The target is a DNA replication protein from Vagococcus, or possibly one domain of it.

Target sequence: MKRKELSIIETSVVCMIPRGKDKKIPLKEITKSIGIDERSIQSVISRLIMIHGIPICASRGINSDNGFYIPINEKERSEGLRSIKMQTVNMTERIQSVEAANLNTWNEGLIYNYQESLGV

Starting minibinder sequence: QKMSKKELLRLIRKLFKKIRRIREEASSSSGSGSSSELEKEFRKAAKELFKVLRMLERENEEQAQ

In silico complex, binder last:
């Protein structure tokens, strides 16, 4: 595989991302340091992974506060991929369920619960 | 002396602000400065940025060890 030259922004992002799951950098620190929006930084990170093969993982977090790190061993890599792998399985199952449904009869035999409360 | 990770990130932020100002000045057409002078300033700022980025990468590498 040919070596690909990184842009100034791509280089900056790679250099900011720490090694090791415990050392992660929040997305907001990257956006603050480079001065571009979160969507753009996430696009950069996606290209670093997909095109340049850099093993960036995200810790489980909420929304824009995810932390990024580069795993230092197989255990950290496996941990970093677990959530994405589970999401992938769930999406595949969702696709298969929609594909398998009978578009003419899918609603037959449903029992609707009209008494369900707000608190579920 | 050895700069902290937070100080390195602040310096990166300052350098990106400088790069943005240079790019804005270059795009404002035939301004007071020549494009040769702005190119020199850009290369200087980029060189400084790469020095800081290498320091940050080294710091991240040391902390992983």
């Amino acid at each position: 595989m040919k070596r690909k030259e990184l842009s100034i922004i791509e280089t900056s992002v790679v250099c900011m991302i720490p090694r090791g799951k415990d050392k992660k950098i929040p997305l907001k620190e990257i956006t603050k340091s480079i001065g571009i929006d979160e969507r753009s930084i996430q696009s950069v990170i996606s290209r670093l992974i997909m095109i340049h093969g850099i093993p960036i993982c995200a810790s489980r977090g909420i929304n824009s506060d995810n932390g990024f790190y580069i795993p230092i061993n197989e255990k950290e890599r496996s941990e970093g991929l677990r959530s994405i792998k589970m999401q992938t399985v769930n999406m595949t199952e969702r696709i298969q369920s929609v594909e398998a449904a009978n578009l003419n009869t899918w609603n037959e035999g449903l029992i609707y619960n009209y008494q369900e409360s707000l608190g579920v | 002396q050895k700069m902290s990770k937070k100080e390195l990130l602040r310096l990166i932020r300052k350098l990106f602000k400088k790069i943005r100002r240079i790019r804005e000045e270059a795009s404002s057409s035939s301004g007071s400065g020549s494009s040769s002078e702005l190119e020199k300033e850009f290369r200087k700022a980029a060189k400084e940025l790469f020095k800081v980025l290498r320091m940050l990468e080294r710091e991240n590498e040391e902390q992983a060890q």

All structures here, and all outcomes judged from their interfaces, are computed rather than measured.

## Trial 1: N60I

What happens when N60I puts isoleucine in the binder's second helix?

Computed binding goes down sharply. Asn60 hydrogen-bonds to the backbone of target Cys15 and rests against target Pro18. An isoleucine side chain cannot form that bond, which may be why the variant has no reliable predicted placement. The starting design remains the parent sequence, the running best on which each trial builds.

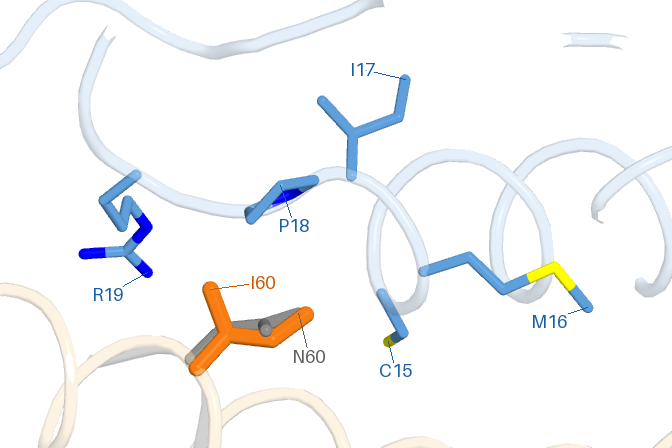
N60I overlaid on the parent's pose, with the old side chain gray, the new one orange and target residues, including Cys15 and Pro18, blue. Here and below, any dashes link polar atoms that lie close in one sampled model; the description keeps to bonds found in a majority of the models.

## Trial 2: L9Y/E57W

How does the binder fare with L9Y/E57W, which adds an aromatic residue to each helix?

It is expected to be a much stronger binder. Tyr9 keeps leucine's contact with target Met16 and also reaches target Ile25 and Glu29. Trp57 gives up glutamate's salt bridge to target Arg19 but lies against that residue, retains target Cys15 and adds Val14. Binder Ile12 also gains target Ser33. The larger rings probably bury more surface, though neither can be credited alone. Both mutations enter the parent sequence.

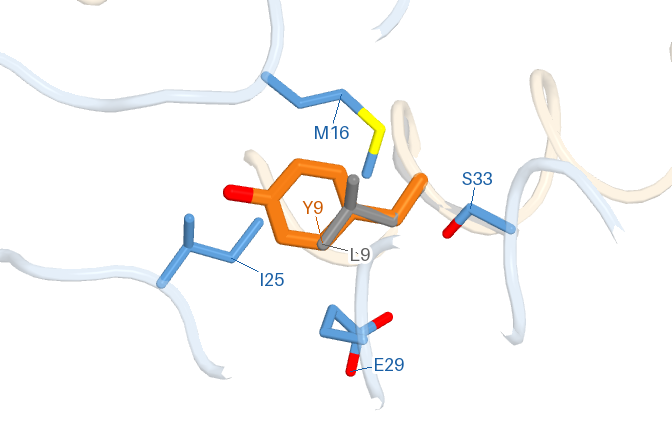
L9Y with target Met16, Ile25, Glu29 and Ser33.

## Trial 3: K5R/F16E

What follows from K5R/F16E, both in the first helix?

The modelled interaction gets far weaker. Arg5 gains a hydrogen bond to the backbone of target Met16. Binder Phe16 sits against target Ser12 and Ile34, whereas Glu16 hydrogen-bonds to Ser12 while still touching Ile34. Replacing a ring with a charge beside that nonpolar residue plausibly costs more than the new bonds repay, but this trial cannot separate the mutations. The pair is dropped.

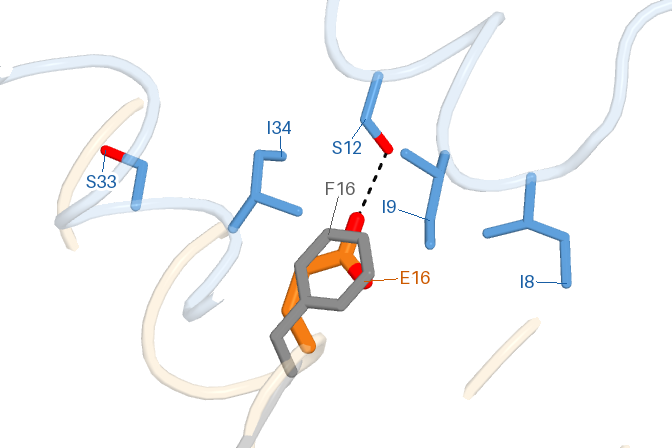
F16E with target Ile9, Ser12 and Ile34.

## Trial 4: R13E

Does reversing a first-helix charge with R13E matter?

Computed binding is essentially unchanged. Arg13 touches target Lys32 and Ser33, bringing two positive charges close together. Glu13 keeps both contacts without the like-charge pairing, so that repulsion seems to cost little, perhaps because water screens it. The parent sequence keeps Arg13.

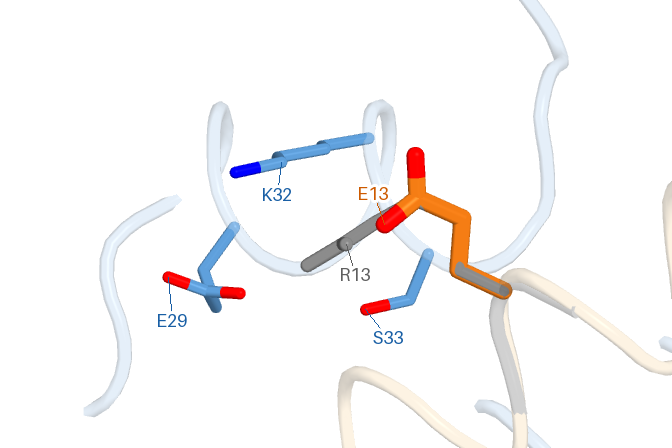
R13E with target Glu29, Lys32 and Ser33.

## Trial 5: L53V

What does L53V, a shorter side chain in the second helix, do?

It is predicted to diminish binding. Leu53 spans target Thr11, Ser12 and Cys15, while valine no longer reaches Thr11. Reduced coverage is a likely cause, and valine is also less suited to helices. Leu53 stays.

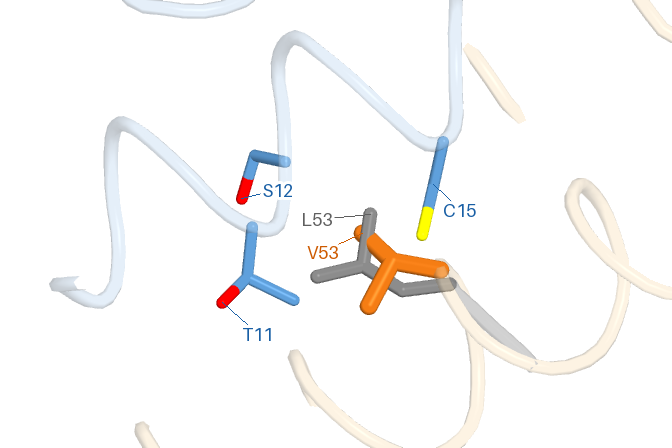
L53V with target Thr11, Ser12 and Cys15.

## Trial 6: R13K

How does R13K, which preserves the positive charge, compare with the parent sequence?

The mutation is predicted to be tolerated, with no clear gain. Lys13 touches target Ser33 but leaves Lys32, and a backbone hydrogen bond between binder Gln63 and target Lys23 disappears. Neither lost interaction appears essential. The mutation is not adopted.

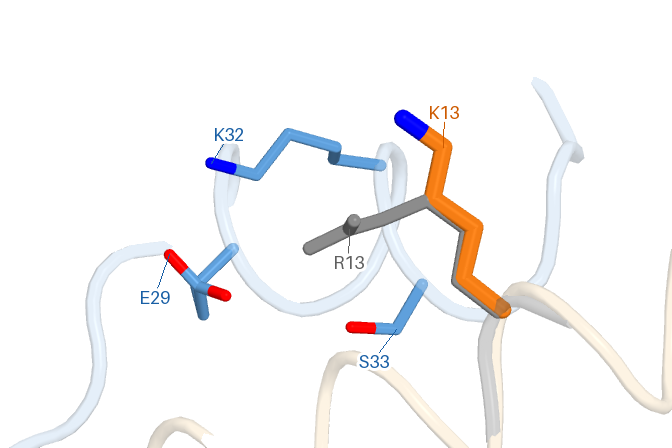
R13K beside target Glu29, Lys32 and Ser33.

## Trial 7: F16M

What if F16M exchanges the binder's ring for a flexible, nonpolar chain?

A much weaker binder is expected. The methionine still meets target Ile34 but loses target Ser12, and binder Gln63 again loses its backbone bond. Hydrophobicity alone seems insufficient here, and the broad, rigid ring probably fits the surface better. Phe16 is retained.

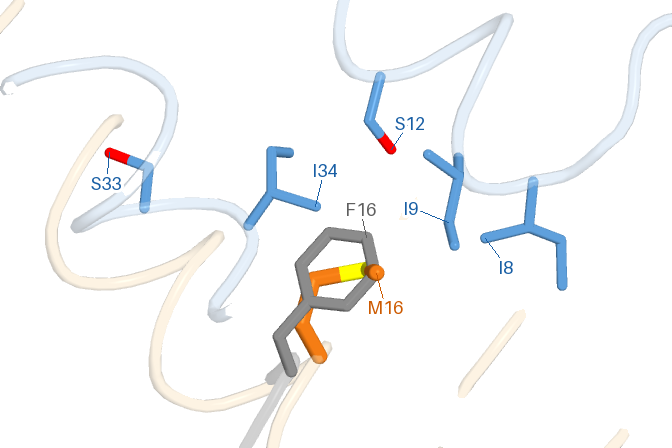
F16M with target Ile9, Ser12 and Ile34.

## Trial 8: R13K/E61D

What is the effect of two conservative mutations, R13K/E61D?

The modelled interaction gets weaker. Glu61 only grazes target Arg19, whereas Asp61 forms a salt bridge with it. Meanwhile, binder Lys13 loses target Lys32, binder Trp57 loses target Val14, and the Gln63 backbone bond goes. Since R13K alone is neutral, suspicion falls on E61D or the combination, perhaps because aspartate suits helices poorly. Neither is kept.

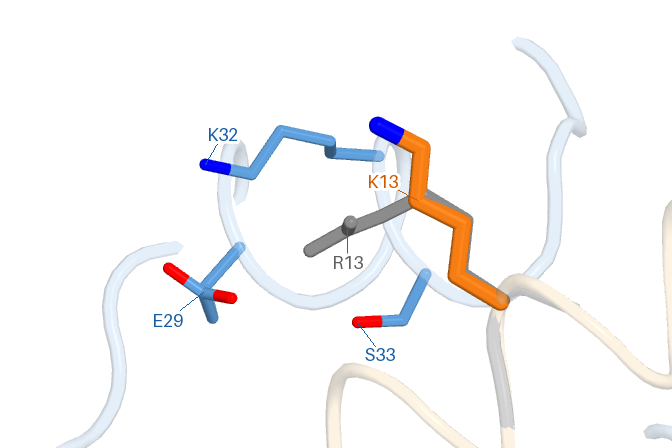
R13K, one mutation of the pair, with target Glu29, Lys32 and Ser33.

## Trial 9: L53F/L56D

How does the second helix respond to L53F/L56D?

The pair is predicted to be severely damaging. In the parent sequence, Leu53 covers target Thr11, Ser12 and Cys15, and Leu56 covers target Cys15 and Met16. The variant cannot be positioned with confidence, so its contacts are unknown. Phenylalanine may crowd the interface, aspartate may bury a charge, or both. The leucines remain.

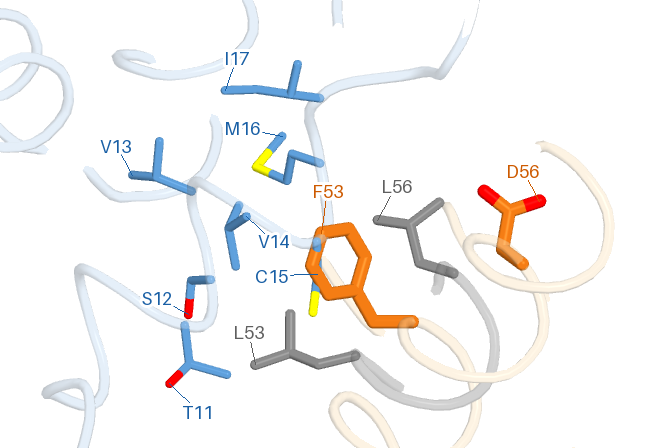
L53F/L56D overlaid on the parent's pose, near target Thr11, Ser12, Cys15 and Met16.

## Trial 10: L49P

What comes of L49P, earlier in the same helix?

Computed binding drops steeply. Leu49 makes a nonpolar contact with target Ile8, and the proline variant yields no trustworthy binding arrangement. Proline lacks the backbone hydrogen that helical bonding needs, so it could distort the helix as well as disturb that contact. It is discarded.

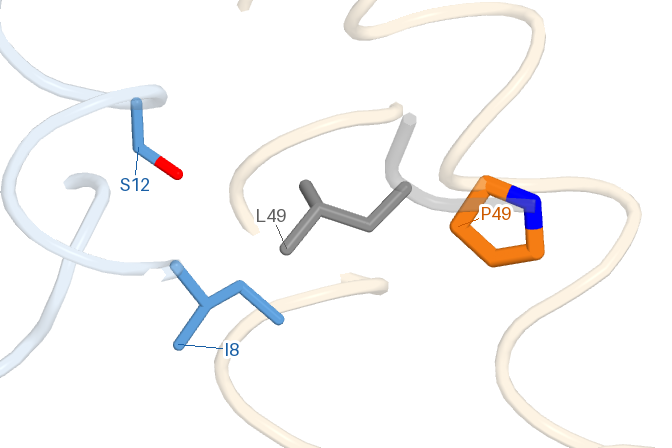
L49P overlaid on the parent's pose, near target Ile8 and Ser12.

## Trial 11: K5E

What does a charge reversal near the binder's N-terminus, K5E, bring?

This variant is expected to be a weaker binder. Lys5 only brushes target Pro18, while Glu5 forms a salt bridge with target Lys23. Binder Gln63 changes how it bonds to Lys23, binder Asn60 gains target Arg19, and binder Trp57 loses target Val14. These mixed changes do not clearly explain the decline. The parent sequence is unchanged.

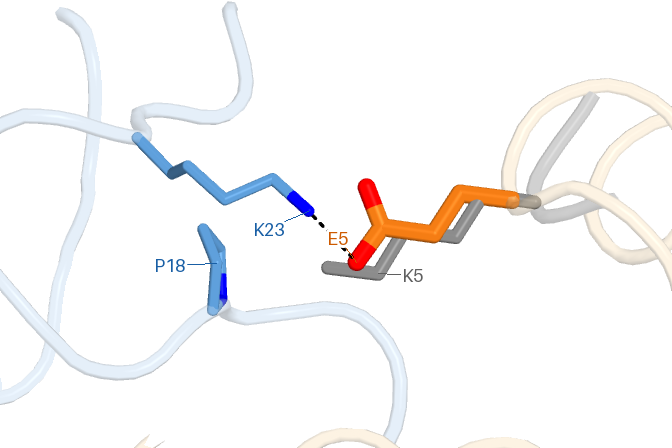
K5E with target Pro18 and Lys23.

## Trial 12: Y9F/F16R

What happens when Y9F/F16R alters two aromatic positions in the first helix?

The modelled interaction becomes much weaker. Tyr9 ordinarily contacts target Met16, Ile25 and Glu29, and Phe16 contacts target Ser12 and Ile34, but the variant's placement is too uncertain to compare. Earlier replacements of Phe16 make arginine the likelier cause, though removing the tyrosine hydroxyl may contribute. Both mutations are set aside.

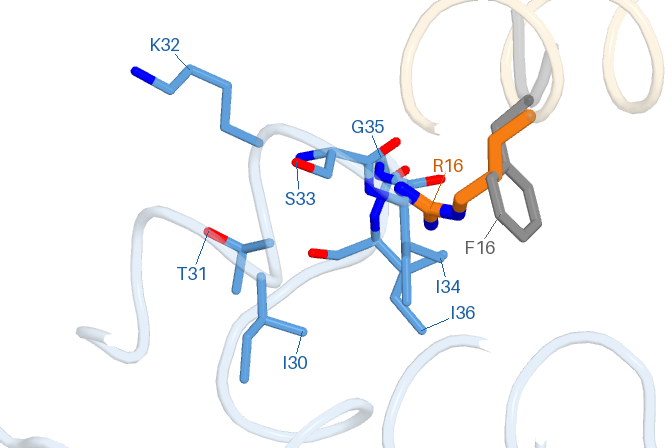
F16R overlaid on the parent's pose, near target Ser33, Ile34 and Gly35.

## Trial 13: L49E

How does glutamate fare in the second helix with L49E?

It is predicted to diminish binding greatly. No dependable complex emerges to show what replaces the contact between Leu49 and target Ile8. Glutamate, unlike proline, is comfortable in helices, so the two results together suggest that the leucine's nonpolar packing itself matters. Leu49 stays.

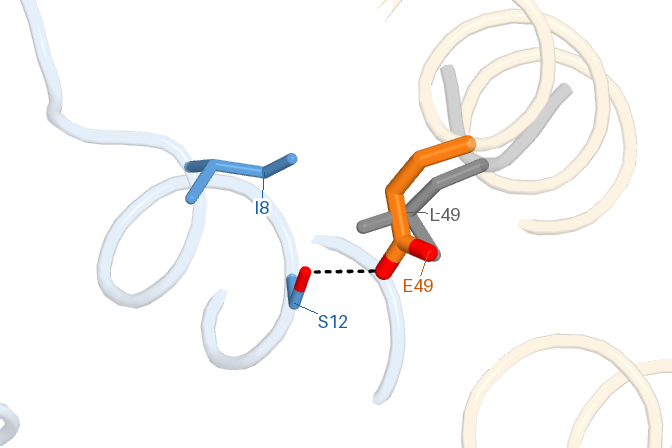
L49E with target Ile8 and Ser12.

## Trial 14: W57A

What if W57A trims the binder's tryptophan to a methyl group?

Computed binding goes down. Trp57 lies across target Val14, Cys15 and Arg19, whereas alanine scarcely reaches Cys15. Binder Glu61 gains a salt bridge to Arg19, apparently without making up for the lost surface. This supports a contribution from the large ring, which is retained.

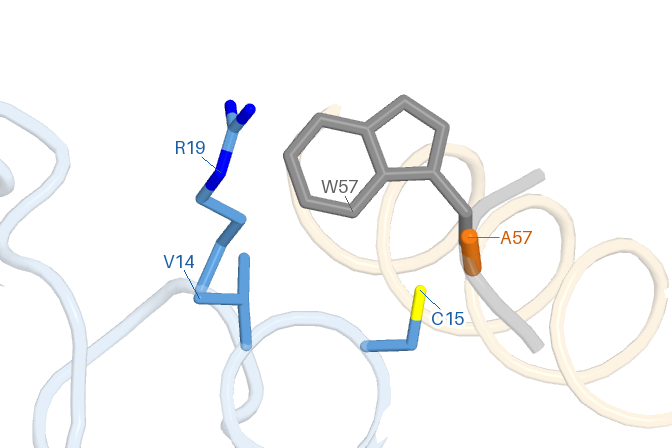
W57A with target Val14, Cys15 and Arg19.

## Trial 15: F16I

How does a branched, nonpolar side chain perform in F16I?

The mutation is predicted to be highly damaging. Ile16 keeps target Ile34 and reaches target Ile9 but loses target Ser12. Nearby, binder Ile12 and Arg13 lose target Ser33 and Lys32, respectively, although binder Arg20 gains a bond to the backbone of target Gly35. As with methionine, the shape of phenylalanine seems hard to reproduce. The parent sequence stands.

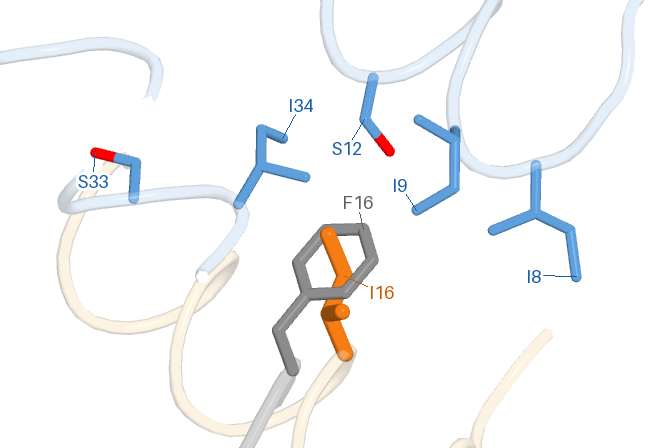
F16I with target Ile9, Ser12, Ser33 and Ile34.

## Trial 16: R13Q

What does removing a charge with R13Q do?

The modelled interaction stays about the same. Gln13 keeps the contacts with target Lys32 and Ser33, and its backbone hydrogen-bonds to that of Ser33. Positive, negative and neutral residues behave alike here, suggesting that charge matters little. Arg13 is carried forward.

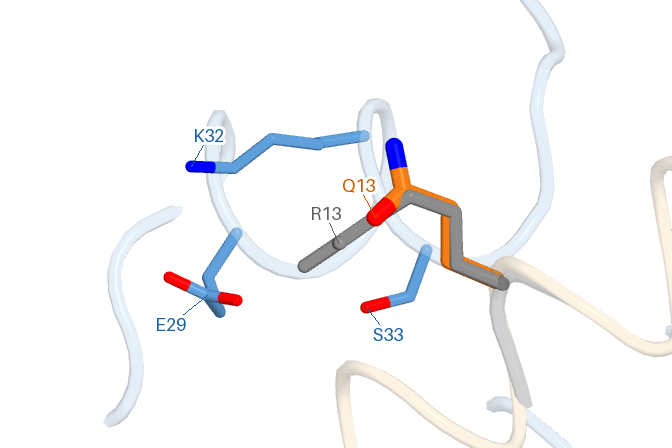
R13Q with target Glu29, Lys32 and Ser33.

## Trial 17: R20H

What results from R20H, farther along the first helix?

It is predicted to boost binding. Arg20 and His20 both hydrogen-bond to the backbone of target Ile34, so the contacts do not explain the gain. Possibly the shorter histidine gives up less freedom of movement to make the same bond. R20H joins the parent sequence.

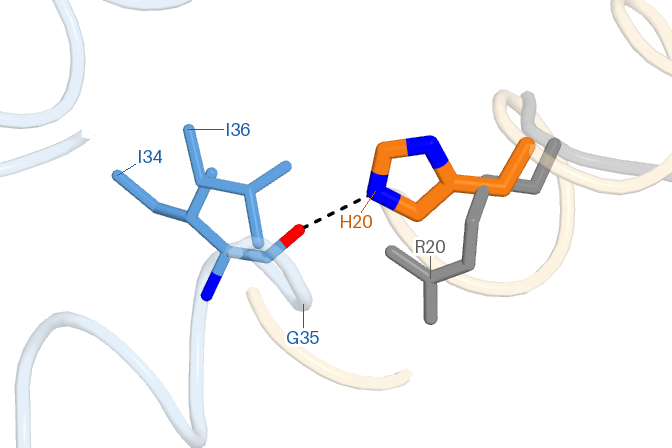
R20H with target Ile34, Gly35 and Ile36.

## Trial 18: K5R

What does K5R do on its own?

Computed binding goes up. Where Lys5 only skims target Pro18, Arg5 settles against it and hydrogen-bonds to the backbone of target Met16. Binder Tyr9 also gains a bond to that backbone, while binder Asn60 gains a contact and Glu61 a salt bridge with target Arg19. Arginine's longer reach and broad hydrogen-bonding group probably suit this spot. The result also points to F16E as the harmful part of trial 3. K5R is kept.

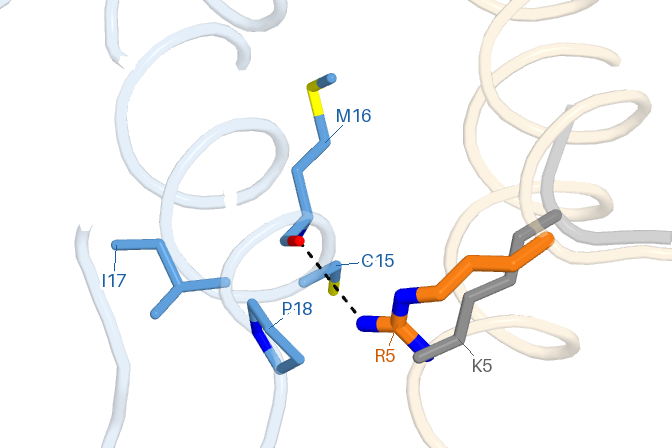
K5R with target Cys15, Met16, Ile17 and Pro18.

## What this target wants from a binder

The best design carries K5R/L9Y/R20H/E57W. Its interface is predicted with confidence, and it is expected to be a much stronger binder than the starting design.

Final sequence: QKMSRKELYRLIRKLFKKIHRIREEASSSSGSGSSSELEKEFRKAAKELFKVLRMLWRENEEQAQ

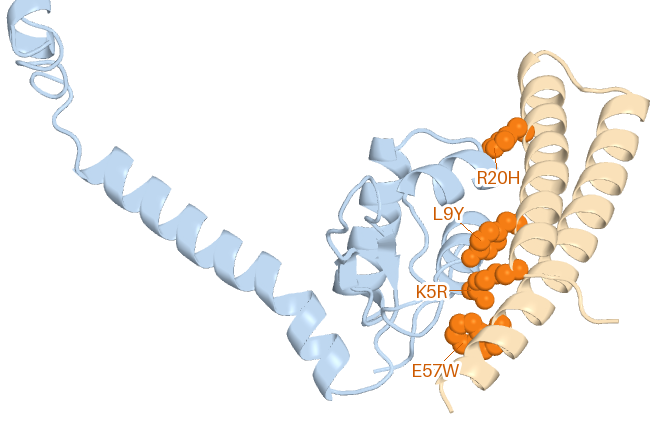
The final complex, with the target pale blue, the binder pale orange and the side chains of K5R/L9Y/R20H/E57W as orange spheres.

The predictions favor well-fitted nonpolar side chains against the target's helices. On the binder, that means Phe16 against target Ile9, Ser12 and Ile34, Leu49 against target Ile8, and Leu53 across target Thr11, Ser12 and Cys15. Leu56 probably belongs with them, though it is changed only in a pair. The large aromatics Tyr9 and Trp57, introduced together, extend the covered surface around target Met16 and Cys15.

Around this core, the predictions favor side chains that hydrogen-bond to the target's backbone: binder Arg5 and Tyr9 to target Met16, His20 to target Ile34, and Asn60 to target Cys15. Binder position 13 accepts each long polar residue tried, whatever its charge.

The predictions argue against replacing binder Phe16, even with methionine or isoleucine, against shrinking Leu53 or Trp57, against putting proline or charge into the nonpolar core, and against exchanging Asn60 for isoleucine. A new salt bridge is no guarantee either, since the variants with Glu5 and Asp61 each form one and are still expected to be weaker binders.